The target is a dinitrogenase iron-molybdenum cofactor biosynthesis domain-containing protein from Nautiliaceae, possibly a single domain of it. The site lies mainly along its C-terminal strand, helix and tail, and the binder is a 126-residue nanobody. All structures and binding outcomes here come from a structure prediction model, and none has been measured experimentally.

Target sequence: MKIAFPTNNKKTIAQHIGLSKGFLIVDTDTNEKIYLENPVMKEVQEKHIKLNGDCGEHGLGTGRVVPPMLKEAGVDAFVGREFGEGMLGNLEYVGIKTIVTDETDIDSFIKNFKI

Starting nanobody: QVQLQESGGGLVQAGGSLRLSCAASGGTSSIGAMAWFRQAPGKAREFAAGISRTGGSTDYEDSVKGRFTISRDNAKNTMYLQMNSLKPEDTAVYYCAAQYKYNEYIYRGTSVYRYWGKGTQVTVSS

Numbering is sequential along each chain, not by an antibody scheme. In the starting model, CDR3 lies across the target's strand at Lys97 to Thr101, the following loop, and the stretch from Phe109 to Ile115, with CDR2 near the tail. Every substitution is made in the binder, and each design is compared with its parent, the best design up to that point.

Y107M is predicted to weaken binding greatly. Binder Tyr107, in CDR3, rests against target Phe109, Asn112 and Phe113, whereas the methionine design cannot be placed with confidence. A flexible chain may fill this aromatic patch less well than a ring, at least with these neighbours.

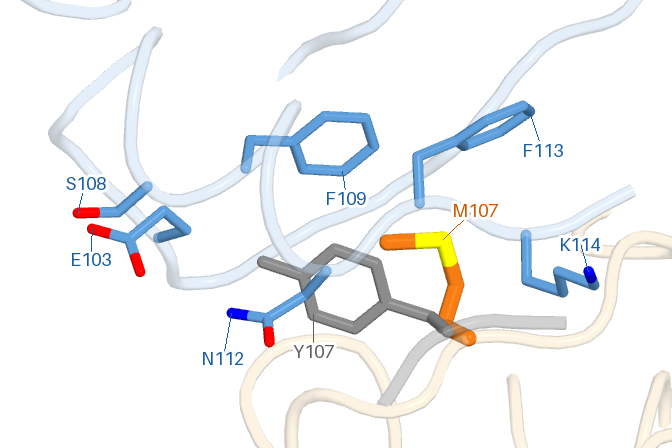
Y107M near target Phe109, Asn112 and Phe113, with the old side chain in gray, the new one in orange and target residues in blue. Throughout, dashed lines are the polar contacts of just the one model drawn; the discussion ignores those that don't recur across predictions.

The combination of S57R, E104Y and I106L ranks far worse, with no reliable binding mode. In the parent, binder Ser57 grazes target Ile115, Glu104 forms a salt bridge with target Lys97, and Ile106 lies against target Lys114, hydrogen bonding backbone to backbone. Tyrosine cannot form that salt bridge, a plausible cost, but the substitutions are not separated here.

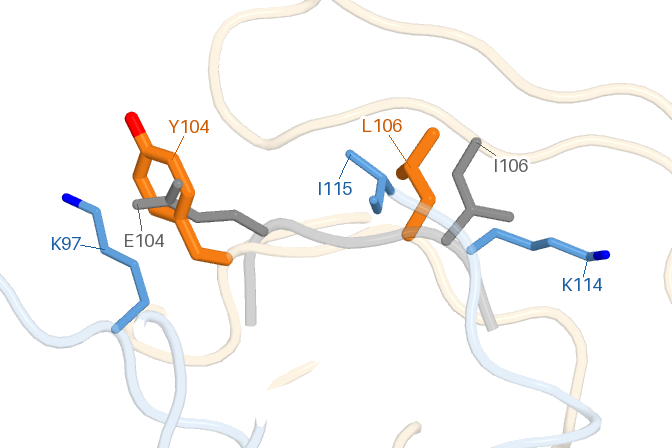
I106L and E104Y with target Lys97, Lys114 and Ile115.

S57R alone is predicted to strengthen binding. The longer CDR2 side chain packs against target Ile115, which serine hardly reaches, and this added contact may explain the gain. The previous loss therefore probably involves E104Y, I106L or both. This design becomes the parent.

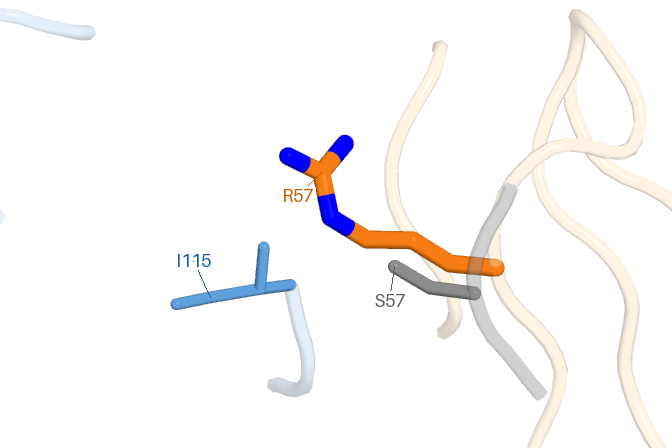
S57R beside target Ile115.

With Y105W, the nanobody is much less likely to bind, by the model. Binder Tyr105 nestles among target Met1, Lys97, Ile99, Phe113 and Ile115, and the tryptophan design has no dependable pose. The larger ring may not fit this mostly nonpolar pocket.

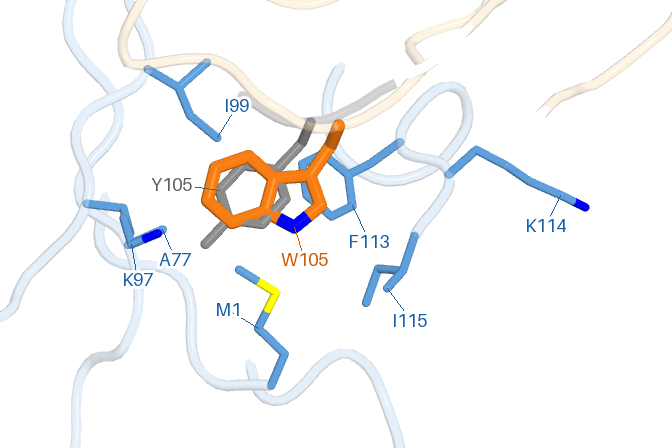
Y105W among target Met1, Lys97, Ile99, Phe113 and Ile115.

Y107M, now in the Arg57 background, again ranks far worse. No confident complex replaces the one in which tyrosine meets target Phe109, Asn112 and Phe113, so the added CDR2 contact does not appear to compensate.

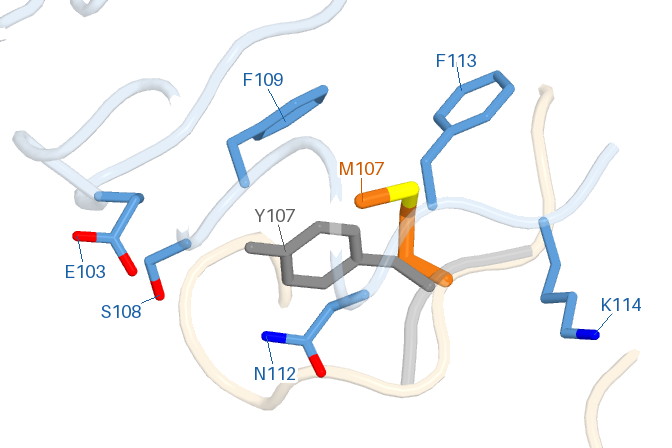
Y107M with target Glu103, Phe109, Asn112 and Phe113.

D59Y is predicted to be tolerated, ranking about level with the parent. Aspartate and tyrosine at this CDR2 position both pack against target Lys114, and binder Arg57 gains a hydrogen bond to the backbone of target Ile115. The negative charge seems dispensable, but the parent is retained.

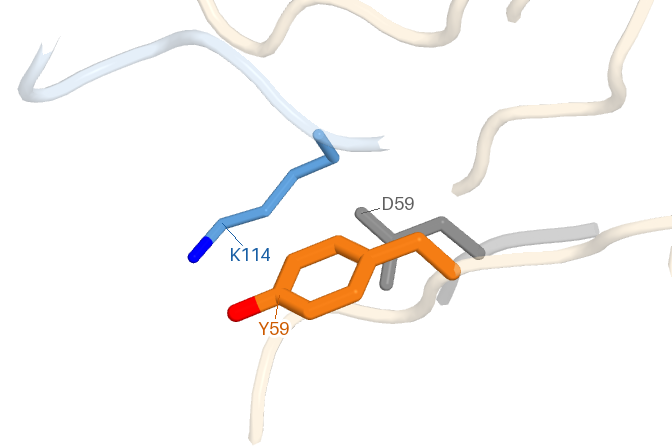
D59Y beside target Lys114.

Together, Y102R, Y107L and R114Q are predicted to be severely damaging. In the parent, binder Tyr102 contacts target Leu88, Tyr107 covers the patch around target Phe109, and Arg114 only brushes target Val100. The variant's placement is uncertain. Removing two aromatic rings may cost packing, although no single substitution can be blamed.

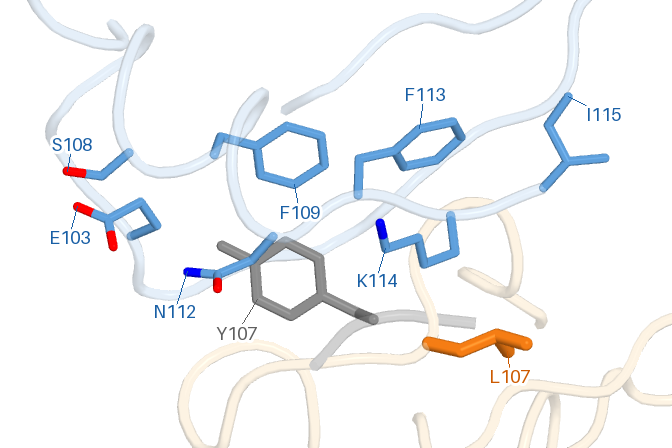
Y107L laid onto the earlier design's pose, near target Phe109, Asn112 and Phe113.

A design carrying Y102P, E104P and I106L also ranks far worse, and the model finds no convincing pose. The changes remove the ring that meets target Leu88 and the acid that pairs with target Lys97, and they reshape the side chain against target Lys114. Two prolines could also distort CDR3 by restricting its backbone.

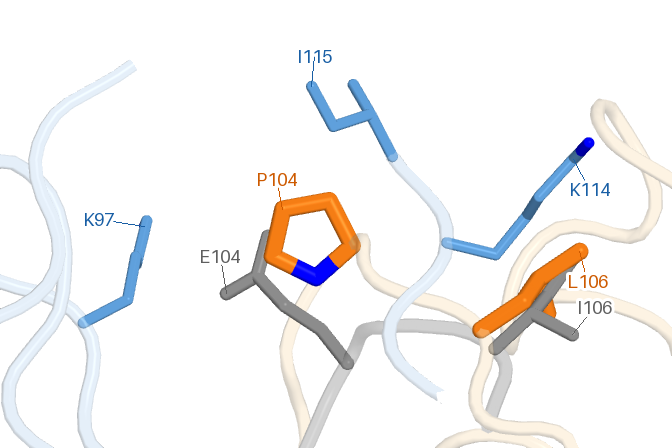
I106L and E104P with target Lys97, Lys114 and Ile115.

N103I, G109S and S111A jointly make binding far less likely, by the model. Binder Asn103 lies on target Ile99 and Val100 and hydrogen bonds to the latter's backbone. Binder Gly109 skims target Asn112, while Ser111 hydrogen bonds to target Thr101 and the backbone of Asp102. The variant has no trustworthy pose. Lost polar side chains or lost glycine flexibility could be responsible.

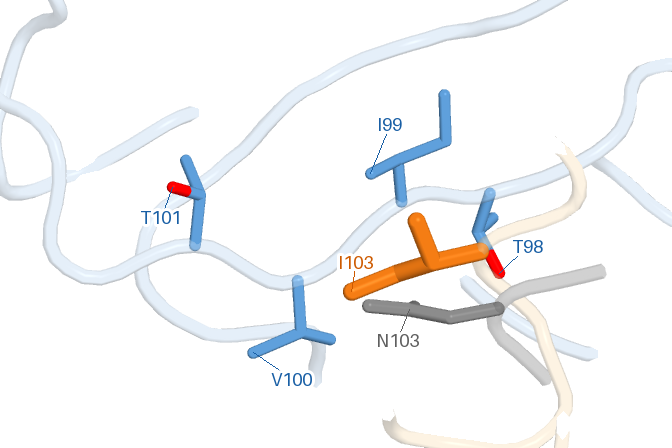
N103I laid onto the earlier design's pose, along target Thr98 to Thr101.

S111R is predicted to be advantageous. Like serine, the arginine makes a backbone hydrogen bond with target Asp102 and packs against target Asp102 and Glu103, but the hydrogen bond to target Thr101 is lost and so appears inessential. A positive charge may suit this acidic loop, although no salt bridge is modelled. The substitution is carried forward with S57R.

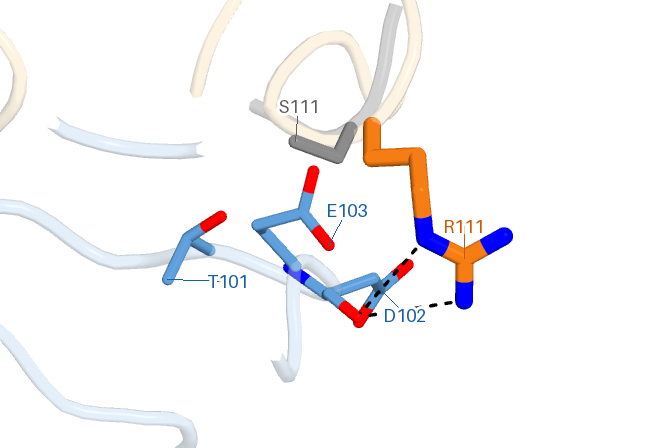
S111R with target Thr101, Asp102 and Glu103.

Combining Y102F, E104Q and Y105E is predicted to weaken binding sharply, leaving the pose unresolved. Phenylalanine keeps a ring that could meet target Leu88, but glutamine lacks the charge that pairs with target Lys97, and glutamate replaces the ring in the pocket by target Ile99 and Phe113. The latter two are the likelier causes on chemical grounds.

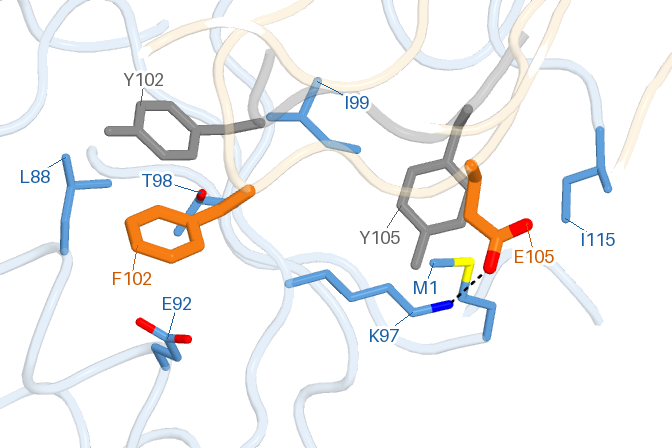
Y105E and Y102F with target Met1, Leu88, Lys97, Ile99 and Ile115.

R114W ranks far below the parent. Binder Arg114, late in CDR3, makes only glancing contact with target Arg81 and Val100, yet the tryptophan design cannot be docked reliably. Such slight contacts do not explain the loss.

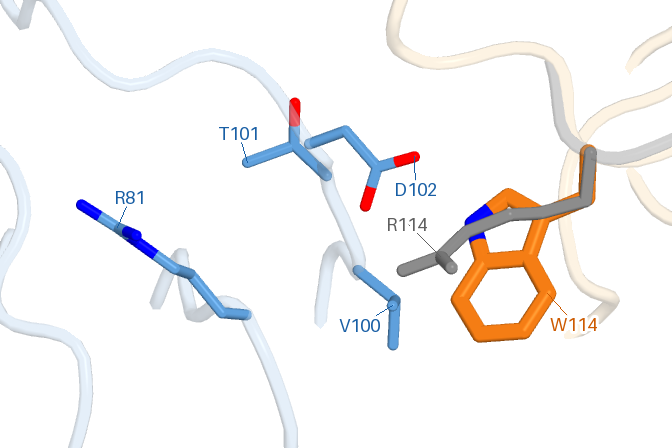
R114W laid onto the earlier design's pose, near target Arg81 and Val100.

R108F is predicted to be highly damaging. Binder Arg108, in CDR3, makes a backbone hydrogen bond with target Asn112 and packs against target Lys114, placing like charges close together. Phenylalanine keeps the hydrogen bond, removes the charge and packs against both residues. The contacts do not account for the outcome, but removing the charge is evidently not enough.

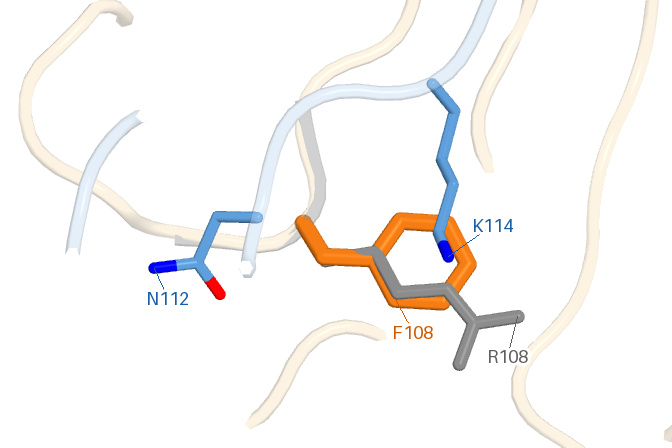
R108F with target Asn112 and Lys114.

With R114T, predicted binding is much weaker and the pose is again uncertain. Only light contacts with target Arg81 and Val100 are at stake. Since small and large replacements both fare poorly, binder Arg114 may help to maintain the conformation of CDR3.

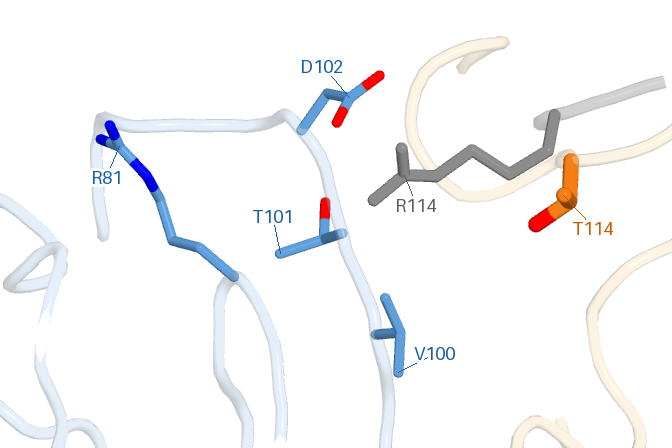
R114T near target Arg81, Val100 and Thr101.

V112Y leaves the nanobody far less likely to bind, by the model. Binder Val112, in CDR3, sits against target Thr101, and no credible pose emerges with tyrosine. The space may be too tight for an aromatic ring.

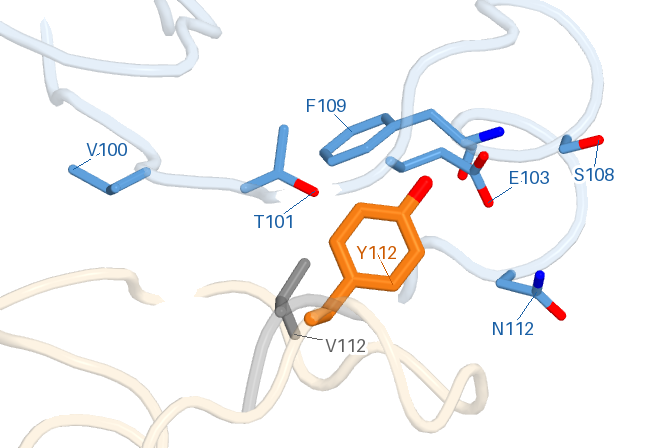
V112Y laid onto the earlier design's pose, near target Thr101, Glu103 and Phe109.

The combination of D59Y, Y107M and R108S ranks better. Binder Tyr59 packs against target Lys114, which aspartate scarcely touches in this parent. Met107 keeps the contacts with target Phe109, Asn112 and Phe113, but gives up the hydrogen bond that Tyr107 makes here to target Glu103. Binder Ser108 retains the backbone hydrogen bond with target Asn112, adds bonds to that residue's backbone and side chain, and puts no positive charge beside target Lys114. These polar gains may drive the improvement, although R108S is not tested alone. Y107M ranks far worse by itself in earlier parents, so its effect appears to depend on context. All three substitutions are kept.

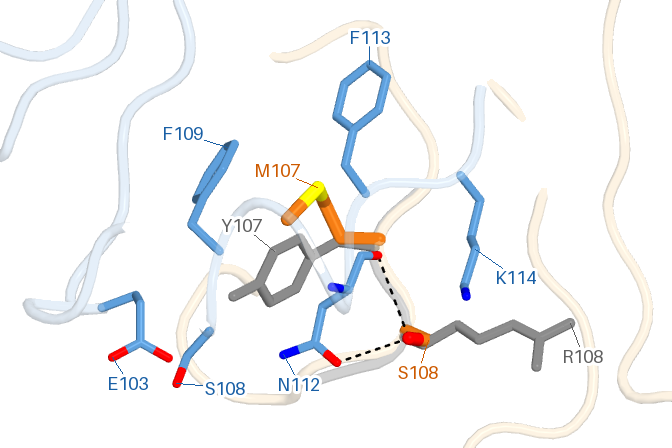
Y107M and R108S with target Glu103, Phe109, Asn112, Phe113 and Lys114.

This design is the best overall, carrying S57R, D59Y, Y107M, R108S and S111R. It ranks far better than the starting nanobody, and its interface is predicted with confidence.

Final nanobody: QVQLQESGGGLVQAGGSLRLSCAASGGTSSIGAMAWFRQAPGKAREFAAGISRTGGRTYYEDSVKGRFTISRDNAKNTMYLQMNSLKPEDTAVYYCAAQYKYNEYIMSGTRVYRYWGKGTQVTVSS

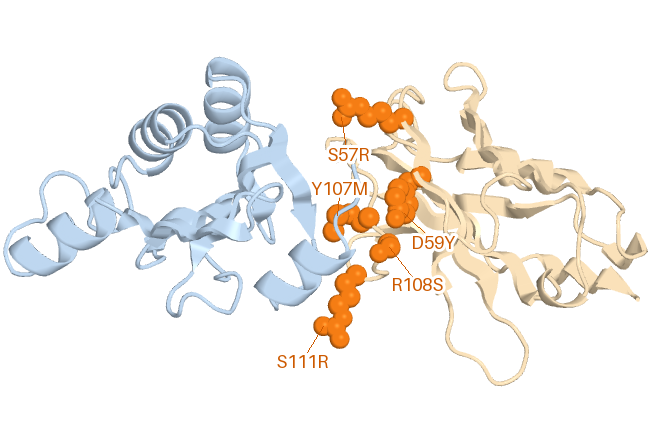
The final complex, with the target in pale blue, the binder in pale orange and side chains that differ from the start as orange spheres.

The predictions favor a binder whose CDR3 carries the interface, with backbone hydrogen bonds to target Asp102, Asn112, Lys114 and Ile115. They favor tyrosine at binder position 105 for the pocket by target Ile99 and Phe113, and compact valine at 112 against target Thr101. The best design also keeps Asn103 against the backbone of target Val100, Glu104 paired with target Lys97, and Ile106 along the tail, although these binder residues are varied only in combinations.

Arginine is favored at binder position 111, beside the acidic loop, and at 57, although the latter is not among the final model's main contacts. Position 107 suits a hydrophobic side chain against target Phe109 and Phe113: tyrosine, or methionine when accompanied by Tyr59 and a small, polar Ser108. The model disfavors Y107M alone, tryptophan at 105, phenylalanine at 108, tyrosine at 112, and either tested replacement of binder Arg114, however marginal its contact appears.